Designing a minibinder against a putative Opitutaceae dioxygenase

The starting design was an 86-residue minibinder that laid a face of its β-sheet across a helix of the target, a putative dioxygenase of the extradiol dioxygenase family from Opitutaceae. Nothing was measured; all structures and outcomes here were computed predictions.

Target sequence: MKHLLEDIAFIVYPVSDVARARAFYSGVLELAETANRDNAWVEYDIGHGTLAITHTFEHLQPGARGAVVAVEMADLDAVASILERKGIPWATGPFDSPACRGGSIRDPDGNELILHQRKNK

Starting binder sequence: GEEFELDVRYTDADGVVHDLADAPDFNLRARVVPFQDELAVLVWKYDRGEFDAALEDVDLDAVRRDGVTVDITLGELRFTINVTAQ

The two are predicted to dock like this:
């Protein structure tokens, strides 16, 4: 399949209640909705990728253990200040190592979002 | 970008009416999010790691013409939100 793959189209986070999830991603995190299909599938721009939320993937368990998205940011201190002001607790971290800084947050279904900053570019 | 004004009132579990602009409840928020021909009207409460939220979509053209009044229930809180375009 070498050279037949082009990009990650999107990452899907299953949610049990799309309205509640939109209140978190669109409302609290202030992410821009780039698609909304019948309030059942909603897409967000996370920089060089798309995060989708949906209740329609019945084979995926909301908040289950598995793969997580790690979002890269230039200024974790600014993001940490926003999280504190909005009252969003760290689910893990914050961490500070020689190579990177970061931590994670959880959406209302318990899906984890890793917030990451590389120290070396 | 298009701007909206919100007049947010709610009735608490004891039946007392509050204006969100006057009430210093740091855990209670209201916001609007436009998308295509709709406007999502959101309320949420975030307290000690517990998140609760409610959302109603309204017709964006109706907001632009005359404004919209939206009733939203969040747990025992009953919101009345007036949304107008600037």
């Amino acid at each position: 399949m070498k050279h037949l793959l082009e990009d990650i189209a999107f990452i899907v986070y299953p949610v049990s209640d799309v309205a509640r999830a939109r209140a978190f991603y669109s409302g609290v995190l202030e992410l821009a909705e780039t698609a909304n299909r019948d309030n059942a599938w909603v897409e967000y721009d996370i920089g060089h990728g798309t995060l989708a939320i949906t209740h329609t993937f019945e084979h995926l368990q909301p908040g289950a253990r598995g793969a997580v998205v790690a979002v890269e940011m230039a200024d974790l201190d600014a993001v940490a200040s926003i999280l504190e002001r909005k009252g969003i607790p760290w689910a893990t971290g914050p961490f500070d190592s020689p190579a990177c800084r970061g931590g994670s947050i959880r959406d209302p279904d318990g899906n984890e979002l890793i917030l990451h900053q590389r120290k070396n570019k | 970008g298009e701007e909206f004004e919100l007049d947010v009132r709610y009735t608490d579990a004891d039946g007392v009416v509050h204006d969100l602009a006057d009430a210093p409840d740091f855990n209670l928020r209201a916001r609007v999010v436009p998308f295509q021909d709709e406007l999502a009207v959101l309320v949420w409460k975030y307290d000690r790691g517990e998140f609760d939220a409610a959302l109603e979509d309204v017709d964006l053209d109706a907001v632009r013409r005359d404004g919209v009044t939206v009733d939203i229930t969040l747990g025992e809180l009953r919101f009345t939100i007036n949304v107008t375009a600037q």

On binder strand 5, Phe51 lay against target Arg20, Ala23, Phe24, Val28 and Pro108, while binder Ala53, Leu55 and Asp57 lined the beginning of the same helix. On strand 4, binder Leu42 and Trp44 also covered the helix, and Tyr46 reached the target loop from Gly87 to Pro89. On strand 3, binder Arg31, Val33 and Phe35 followed the end of the helix and the target loop and strand beyond it. This design was the first running best, and each change was made to the binder holding that place at the time.

1. The first design combined p.Ala40Val, p.Leu42Ser, p.Tyr46Ile and p.Leu55Phe. Ala40 had grazed target Arg22, Leu42 had met target Ala23, Tyr46 had covered target Gly87 to Pro89, and Leu55 had touched target Ala19 and Arg22. After these changes, predicted affinity was lower than for the running best. The binder could not be placed reliably, so lost packing at positions 42 and 46 was only a possible cause.

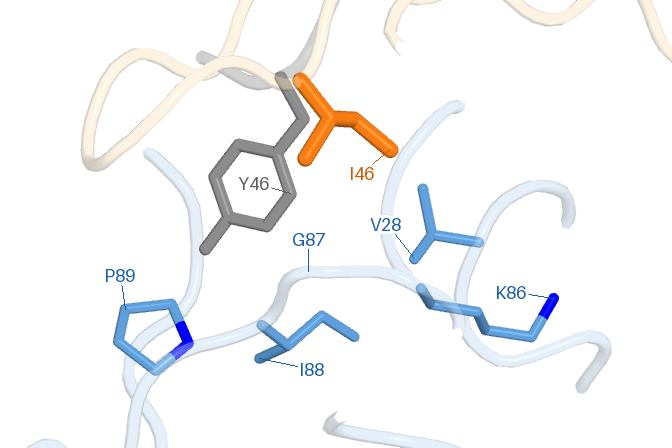
Binder p.Tyr46Ile on the earlier pose, with the old side chain gray, the new one orange, and target Val28 and Lys86 to Pro89 blue. The close-ups each come from a single predicted structure, whose polar contacts are dashed; only those that persist from model to model count as bonds in the text.

2. The same positions, facing the target helix and the Gly87 loop, received p.Ala40Phe, p.Leu42Phe, p.Tyr46His and p.Leu55His. With this variant, computed affinity decreased relative to the running best. No dependable complex emerged; the added rings may have crowded the helix.

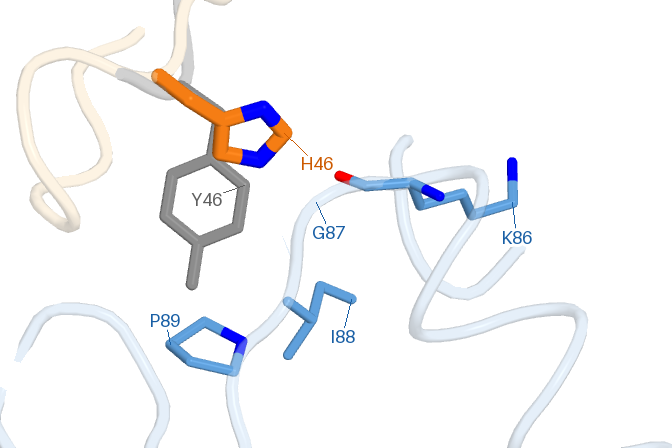
Binder p.Tyr46His beside target Lys86, Gly87, Ile88 and Pro89.

3. This design carried p.Arg31Lys, p.Phe35Leu, p.Phe51Glu and p.Asp57Ala. Arg31 and Asp57 had formed salt bridges with target Glu30 and Arg22, respectively; Phe35 had lain along target Glu33 to Asn36, and Phe51 on the patch around target Phe24. If tested, the design should come out behind the running best. Its contacts were uncertain, but burying a carboxylate on that largely nonpolar patch was a likely cost.

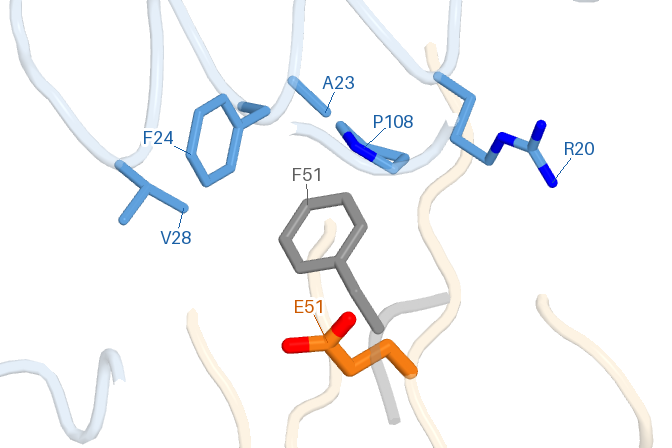
Binder p.Phe51Glu on the earlier pose, with target Arg20, Ala23, Phe24, Val28 and Pro108.

4. The single change p.Phe51Leu replaced the ring that had touched target Arg20, Ala23, Phe24, Val28 and Pro108. For this change, the model expected binding to fall. It found no convincing placement, which suggested that hydrophobicity was insufficient and that a shorter, branched side chain fitted the patch poorly.

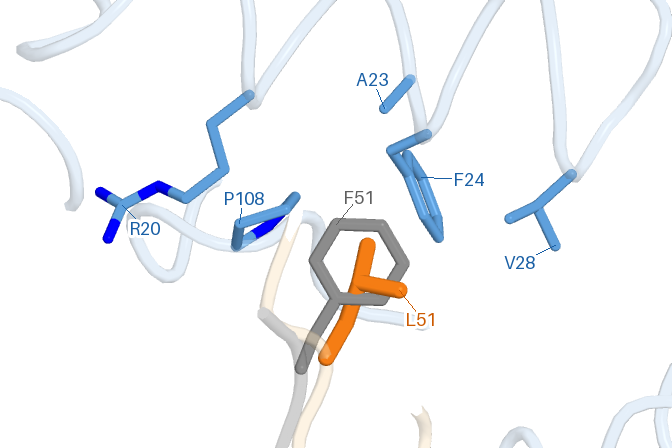
Binder p.Phe51Leu among target Arg20, Ala23, Phe24, Val28 and Pro108.

5. Next came p.Arg31Ser, p.Ala40Trp, p.Leu42Tyr and p.Trp44Leu. Arg31 had bonded to target Glu30 and the Gly27 backbone, Ala40 and Leu42 had faced target Arg22 and Ala23, and Trp44 had covered target Gly27 and Val28. Set against the running best, this variant was a weaker predicted binder. Its position was unresolved. Glycine leaves a flat surface that suits a broad ring, so losing the indole may have contributed.

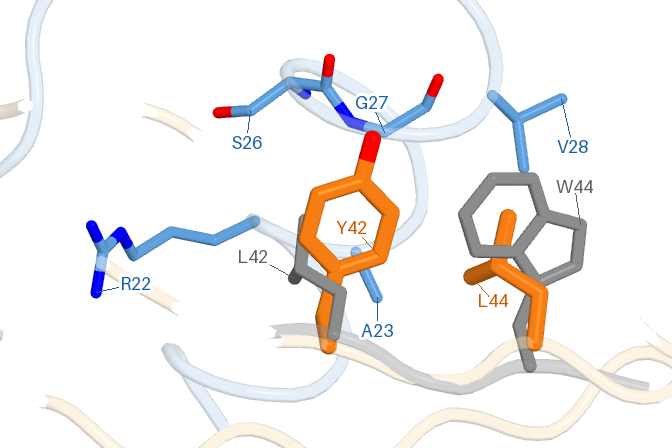
Binder p.Leu42Tyr and p.Trp44Leu on the earlier pose, with target Arg22, Ala23 and Ser26 to Val28.

6. The changes were p.Arg31Asn, p.Ala40Asp, p.Leu55Phe and p.Asp57Lys. Arg31 had paired with target Glu30, and the other residues had gathered around target Arg22. Modelled binding of the target deteriorated, and the geometry was left in doubt. Removing the binder's salt-bridging side chains and setting a lysine near an arginine plausibly spoiled the charge pairing.

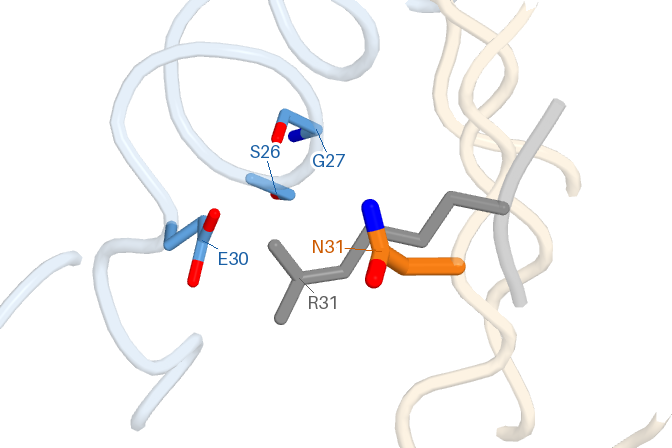
Binder p.Arg31Asn on the earlier pose, with target Ser26, Gly27 and Glu30.

7. On its own, p.Asp57Pro replaced the salt-bridge partner of target Arg22. After this change, predicted affinity was lower, with no trustworthy arrangement to inspect. Proline lacks both the charge and a backbone amide hydrogen, so it may have disturbed the strand as well as the pairing.

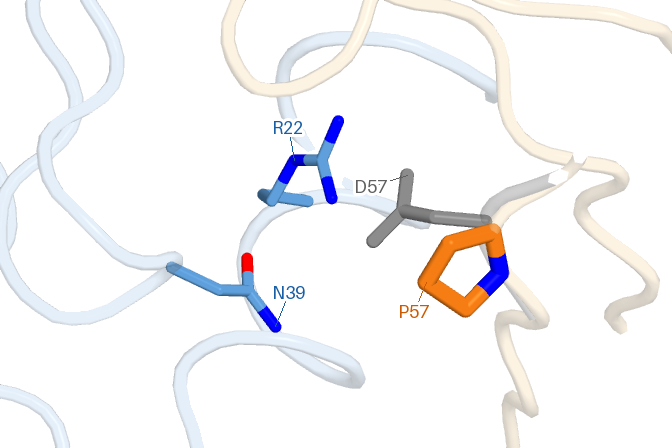
Binder p.Asp57Pro on the earlier pose, with target Arg22 and Asn39.

8. The change p.Ala53Gln lengthened a residue that had rested on target Arg20. With glutamine there, computed affinity decreased relative to the running best. New contacts could not be assigned, but there may have been little room between sheet and helix.

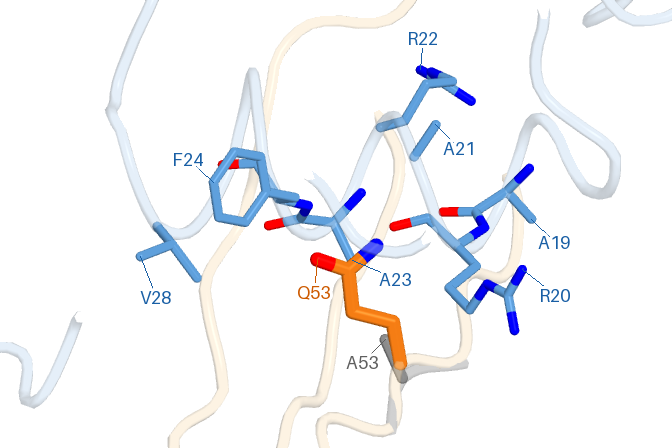
Binder p.Ala53Gln on the earlier pose, with target Ala19 to Phe24 and Val28.

9. This design joined p.Arg31Lys, p.Phe35Tyr, p.Ala40Ser and p.Arg48Asn. Arg31 had engaged target Gly27 and Glu30, Phe35 had lined target Glu33 to Asn36, Ala40 had brushed target Arg22, and the binder's loop residue Arg48 had lacked a lasting contact. If tested, it should come out ahead of the running best, and all four changes were carried forward. Ser40 now hydrogen-bonded to target Arg22, and Lys31 to the backbone of target Ser26. Tyr35 touched target Asn36, while Asn48 stayed free. Binder Trp44 gained target Ala23, and binder Leu55 lost target Arg22. A small hydroxyl-bearing residue plausibly suited the arginine, though its share was not isolated.

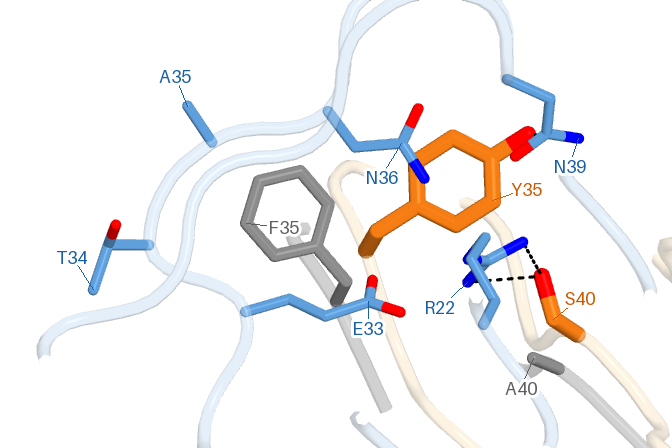
Binder p.Phe35Tyr and p.Ala40Ser with target Arg22, Glu33 to Asn36 and Asn39.

10. The reversion p.Tyr35Phe removed the hydroxyl from the ring touching target Asn36. The model expected binding to fall sharply and could no longer seat the binder with confidence. The hydroxyl apparently mattered in this background, although the packing contact alone did not explain so large an effect.

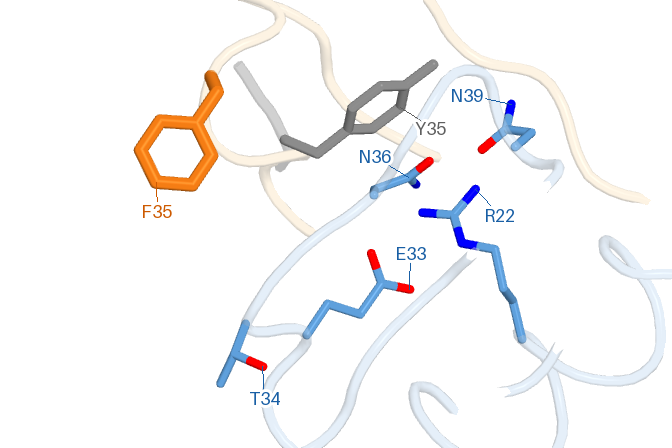
Binder p.Tyr35Phe on the earlier pose, with target Arg22, Glu33, Thr34, Asn36 and Asn39.

11. At the same contact with target Asn36, p.Tyr35Val introduced a short, branched side chain. Set against the running best, the variant was a weaker predicted binder, of uncertain placement. Valine also lacked the hydroxyl, a possible shared cause, but why it cost less than phenylalanine remained unexplained.

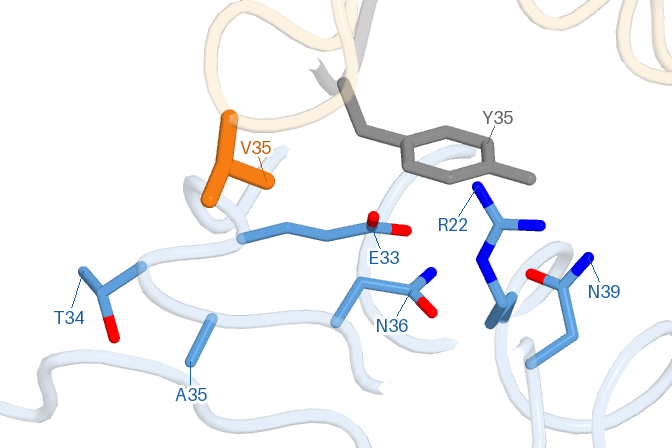
Binder p.Tyr35Val with target Arg22, Glu33 to Asn36 and Asn39.

12. The next design carried p.Val33Ile, p.Ser40Leu, p.Trp44Tyr and p.Leu55Met. Val33 had touched target Glu33, Ser40 had bonded to target Arg22, Trp44 had spanned target Ala23, Gly27 and Val28, and Leu55 had met target Ala19. Modelled binding deteriorated greatly, and no clear interface appeared. Loss of the serine's hydrogen bond and a smaller ring at position 44 were both candidate causes.

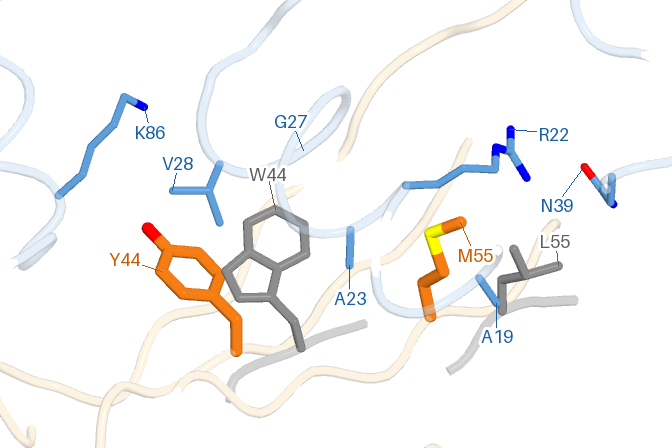
Binder p.Trp44Tyr and p.Leu55Met with target Ala19, Arg22, Ala23, Gly27 and Val28.

13. The change p.Ala53Val added two methyl groups where alanine had met target Arg20. After it, predicted affinity was much lower. The complex was unreliable, but together with the glutamine result this pointed to a tight space, perhaps especially intolerant of branching near the backbone.

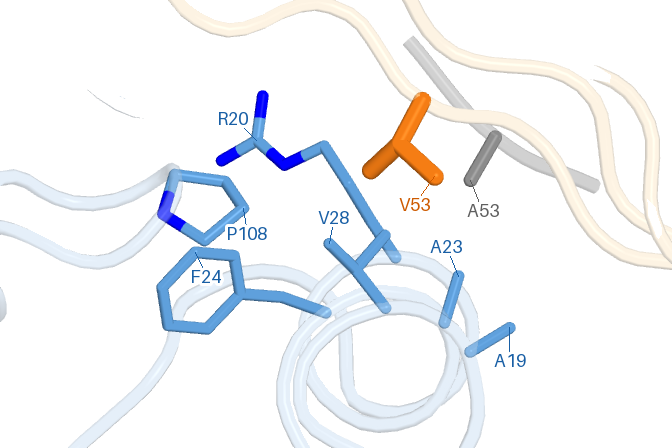
Binder p.Ala53Val with target Ala19, Arg20, Ala23 and Phe24.

14. This design combined p.Leu42Phe, p.Phe51Glu, p.Leu55Val and p.Asp57Asn. Leu42 had skimmed the helix, Phe51 had covered the target Phe24 patch, Leu55 had touched target Ala19, and Asp57 had hydrogen-bonded to target Asn39. Computed affinity decreased steeply relative to the running best. With no settled structure, glutamate on the nonpolar patch was again a suspect, though never tried alone.

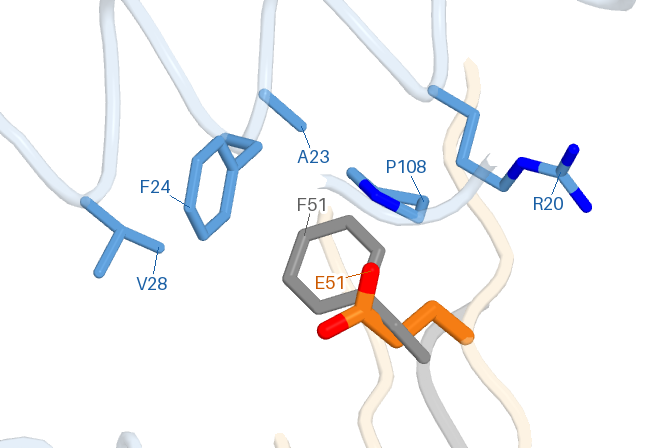
Binder p.Phe51Glu among target Arg20, Ala23, Phe24, Val28 and Pro108.

15. The change p.Asp57Glu added a methylene to the side chain bonded to target Asn39. If tested, this design should come out ahead of the running best, and it took over that place. Glu57 kept the hydrogen bond, and binder Tyr35 gained packing against target Glu33, Thr34 and Ala35. The longer reach may have let the sheet settle closer to the target strand.

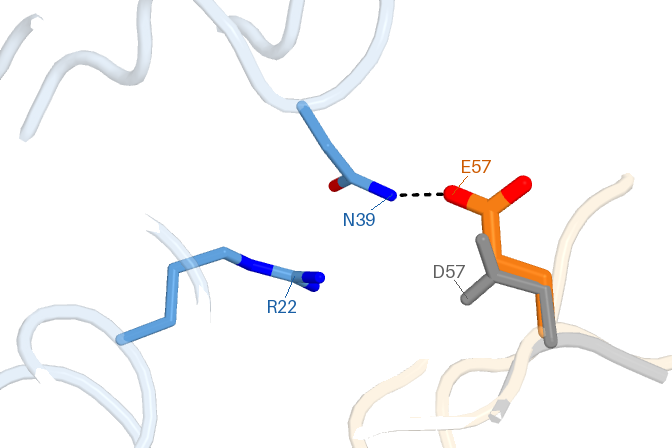
Binder p.Asp57Glu beside target Arg22 and Asn39.

16. The changes were p.Lys31Tyr, p.Tyr46Arg, p.Phe51Ile and p.Glu57Asp. In the running best, Lys31 had touched target Gly27 and paired with Glu30, Tyr46 had grazed target Phe24 and Ile88, Phe51 had held its usual patch, and Glu57 had bonded to target Asn39. The model expected binding to fall a long way and offered no firm placement. Likely contributors included branching at position 51, the lost salt bridge and the return to aspartate.

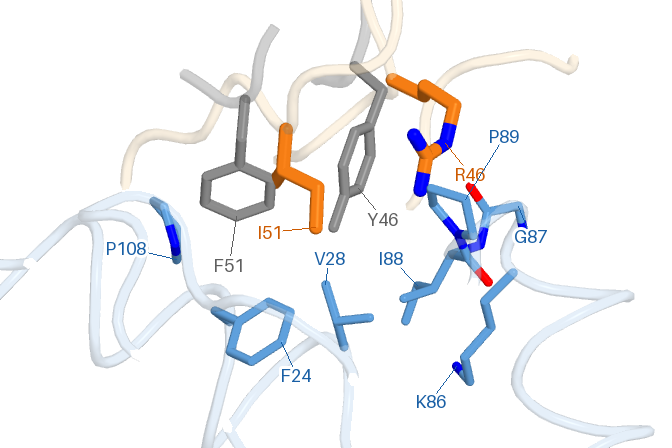
Binder p.Phe51Ile and p.Tyr46Arg with target Phe24, Val28, Lys86 to Pro89 and Pro108.

17. This design carried p.Ser40Pro, p.Leu42Phe, p.Trp44Tyr and p.Phe51Tyr. Ser40 had bonded to target Arg22, and the others had surrounded target Ala23, with both aromatic residues also reaching target Val28. Set against the running best, it was a far weaker predicted binder. Its contacts were indeterminate; proline within a strand or a hydroxyl on the nonpolar patch could have been responsible.

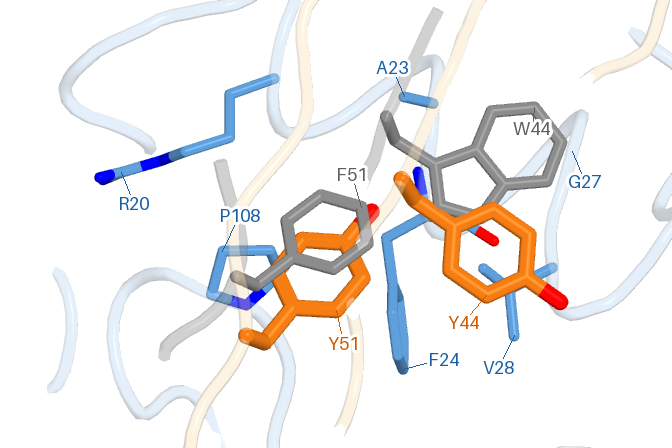
Binder p.Phe51Tyr and p.Trp44Tyr with target Arg20, Ala23, Phe24, Gly27, Val28 and Pro108.

18. Next were p.Lys31Ala, p.Tyr35Phe, p.Ser40Asn and p.Glu57Ile. The old residues had made polar contacts with the target's Glu30, Thr34 backbone, Arg22 and Asn39, respectively. Modelled binding deteriorated severely, leaving no credible complex. Stripping or reshaping these polar groups together was the probable cause, and the tyrosine's hydrogen bond offered a possible reason for the earlier sensitivity at position 35.

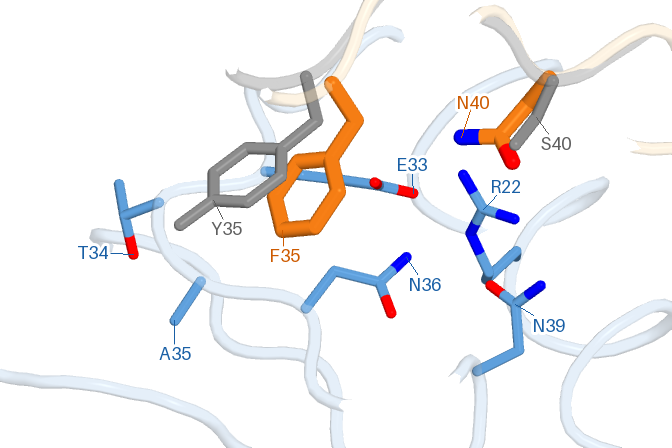
Binder p.Tyr35Phe and p.Ser40Asn on the earlier pose, with target Arg22, Glu33 to Asn36 and Asn39.

19. This design combined p.Phe26Glu, p.Lys45Arg, p.Asn48Tyr and p.Phe51Met. Of the old residues, only Phe51 had made persistent contact, with target Arg20, Ala23, Phe24, Val28 and Pro108. After these changes, predicted affinity was much higher, and all four were kept. Tyr48 lay against target Gly87, with a hydrogen bond between their backbones. Met51 retained the patch except for target Val28, while binder Tyr46 gained packing against target Phe24 and Val28. Binder Glu26 and Arg45 made no regular contact, and binder Lys31, Val33 and Tyr35 lost packing against target Gly27, Ser26 and Glu33, respectively. Flexible methionine may have made room for Tyr46 as the loop extended the interface, but no single change could be credited.

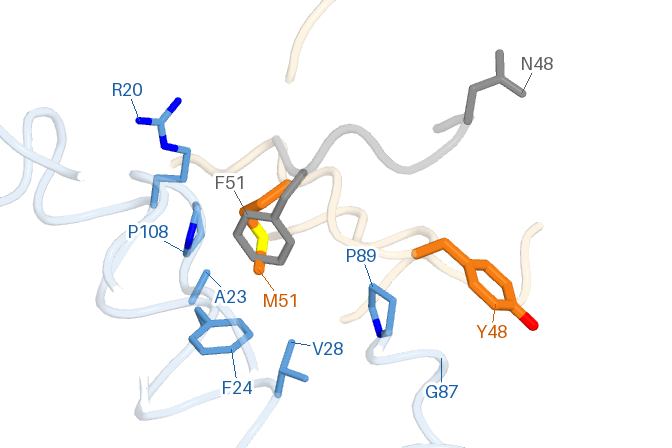
Binder p.Phe51Met and p.Asn48Tyr with target Arg20, Ala23, Phe24, Val28, Gly87, Pro89 and Pro108.

Design 19 was the best overall, with a confidently modelled interface and predicted binding far above that of the start. Relative to the starting design, it carried p.Phe26Glu, p.Arg31Lys, p.Phe35Tyr, p.Ala40Ser, p.Lys45Arg, p.Arg48Tyr, p.Phe51Met and p.Asp57Glu.

Final binder sequence: GEEFELDVRYTDADGVVHDLADAPDENLRAKVVPYQDELSVLVWRYDYGEMDAALEEVDLDAVRRDGVTVDITLGELRFTINVTAQ

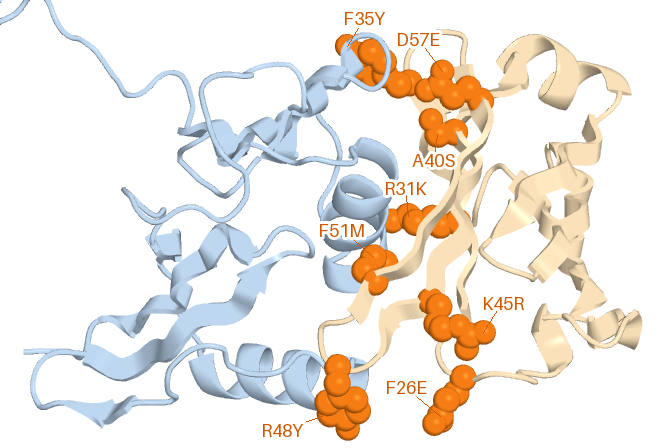
The whole final complex, with the target pale blue, the binder pale orange, and side chains differing from the start as orange spheres.

The predictions favored a nonpolar center over the target helix: binder Trp44 across target Ala23, Gly27 and Val28, binder Tyr46 against target Phe24, Val28 and Ile88, and methionine or phenylalanine at binder position 51. Alongside these, they favored a small alanine at binder position 53 against target Arg20, with binder Leu55 retained on target Ala19.

Around that center, they favored hydrogen bonding: binder Ser40 to target Arg22, binder Lys31 to the backbone of target Ser26, and the backbone of binder Tyr48 to target Gly87, although each arrived with other changes. Single changes supported tyrosine at binder position 35, along the target strand, and glutamate at 57, even though the latter's bond to target Asn39 was not among the final contacts.

The predictions argued against enlarging binder position 53, removing the tyrosine hydroxyl at 35, and placing leucine at 51 or proline at 57. Less certainly, because the evidence came only from combined changes, they disfavored a negative charge at 51, bulky residues at 40, aromatic rings at 42 and smaller replacements for Trp44.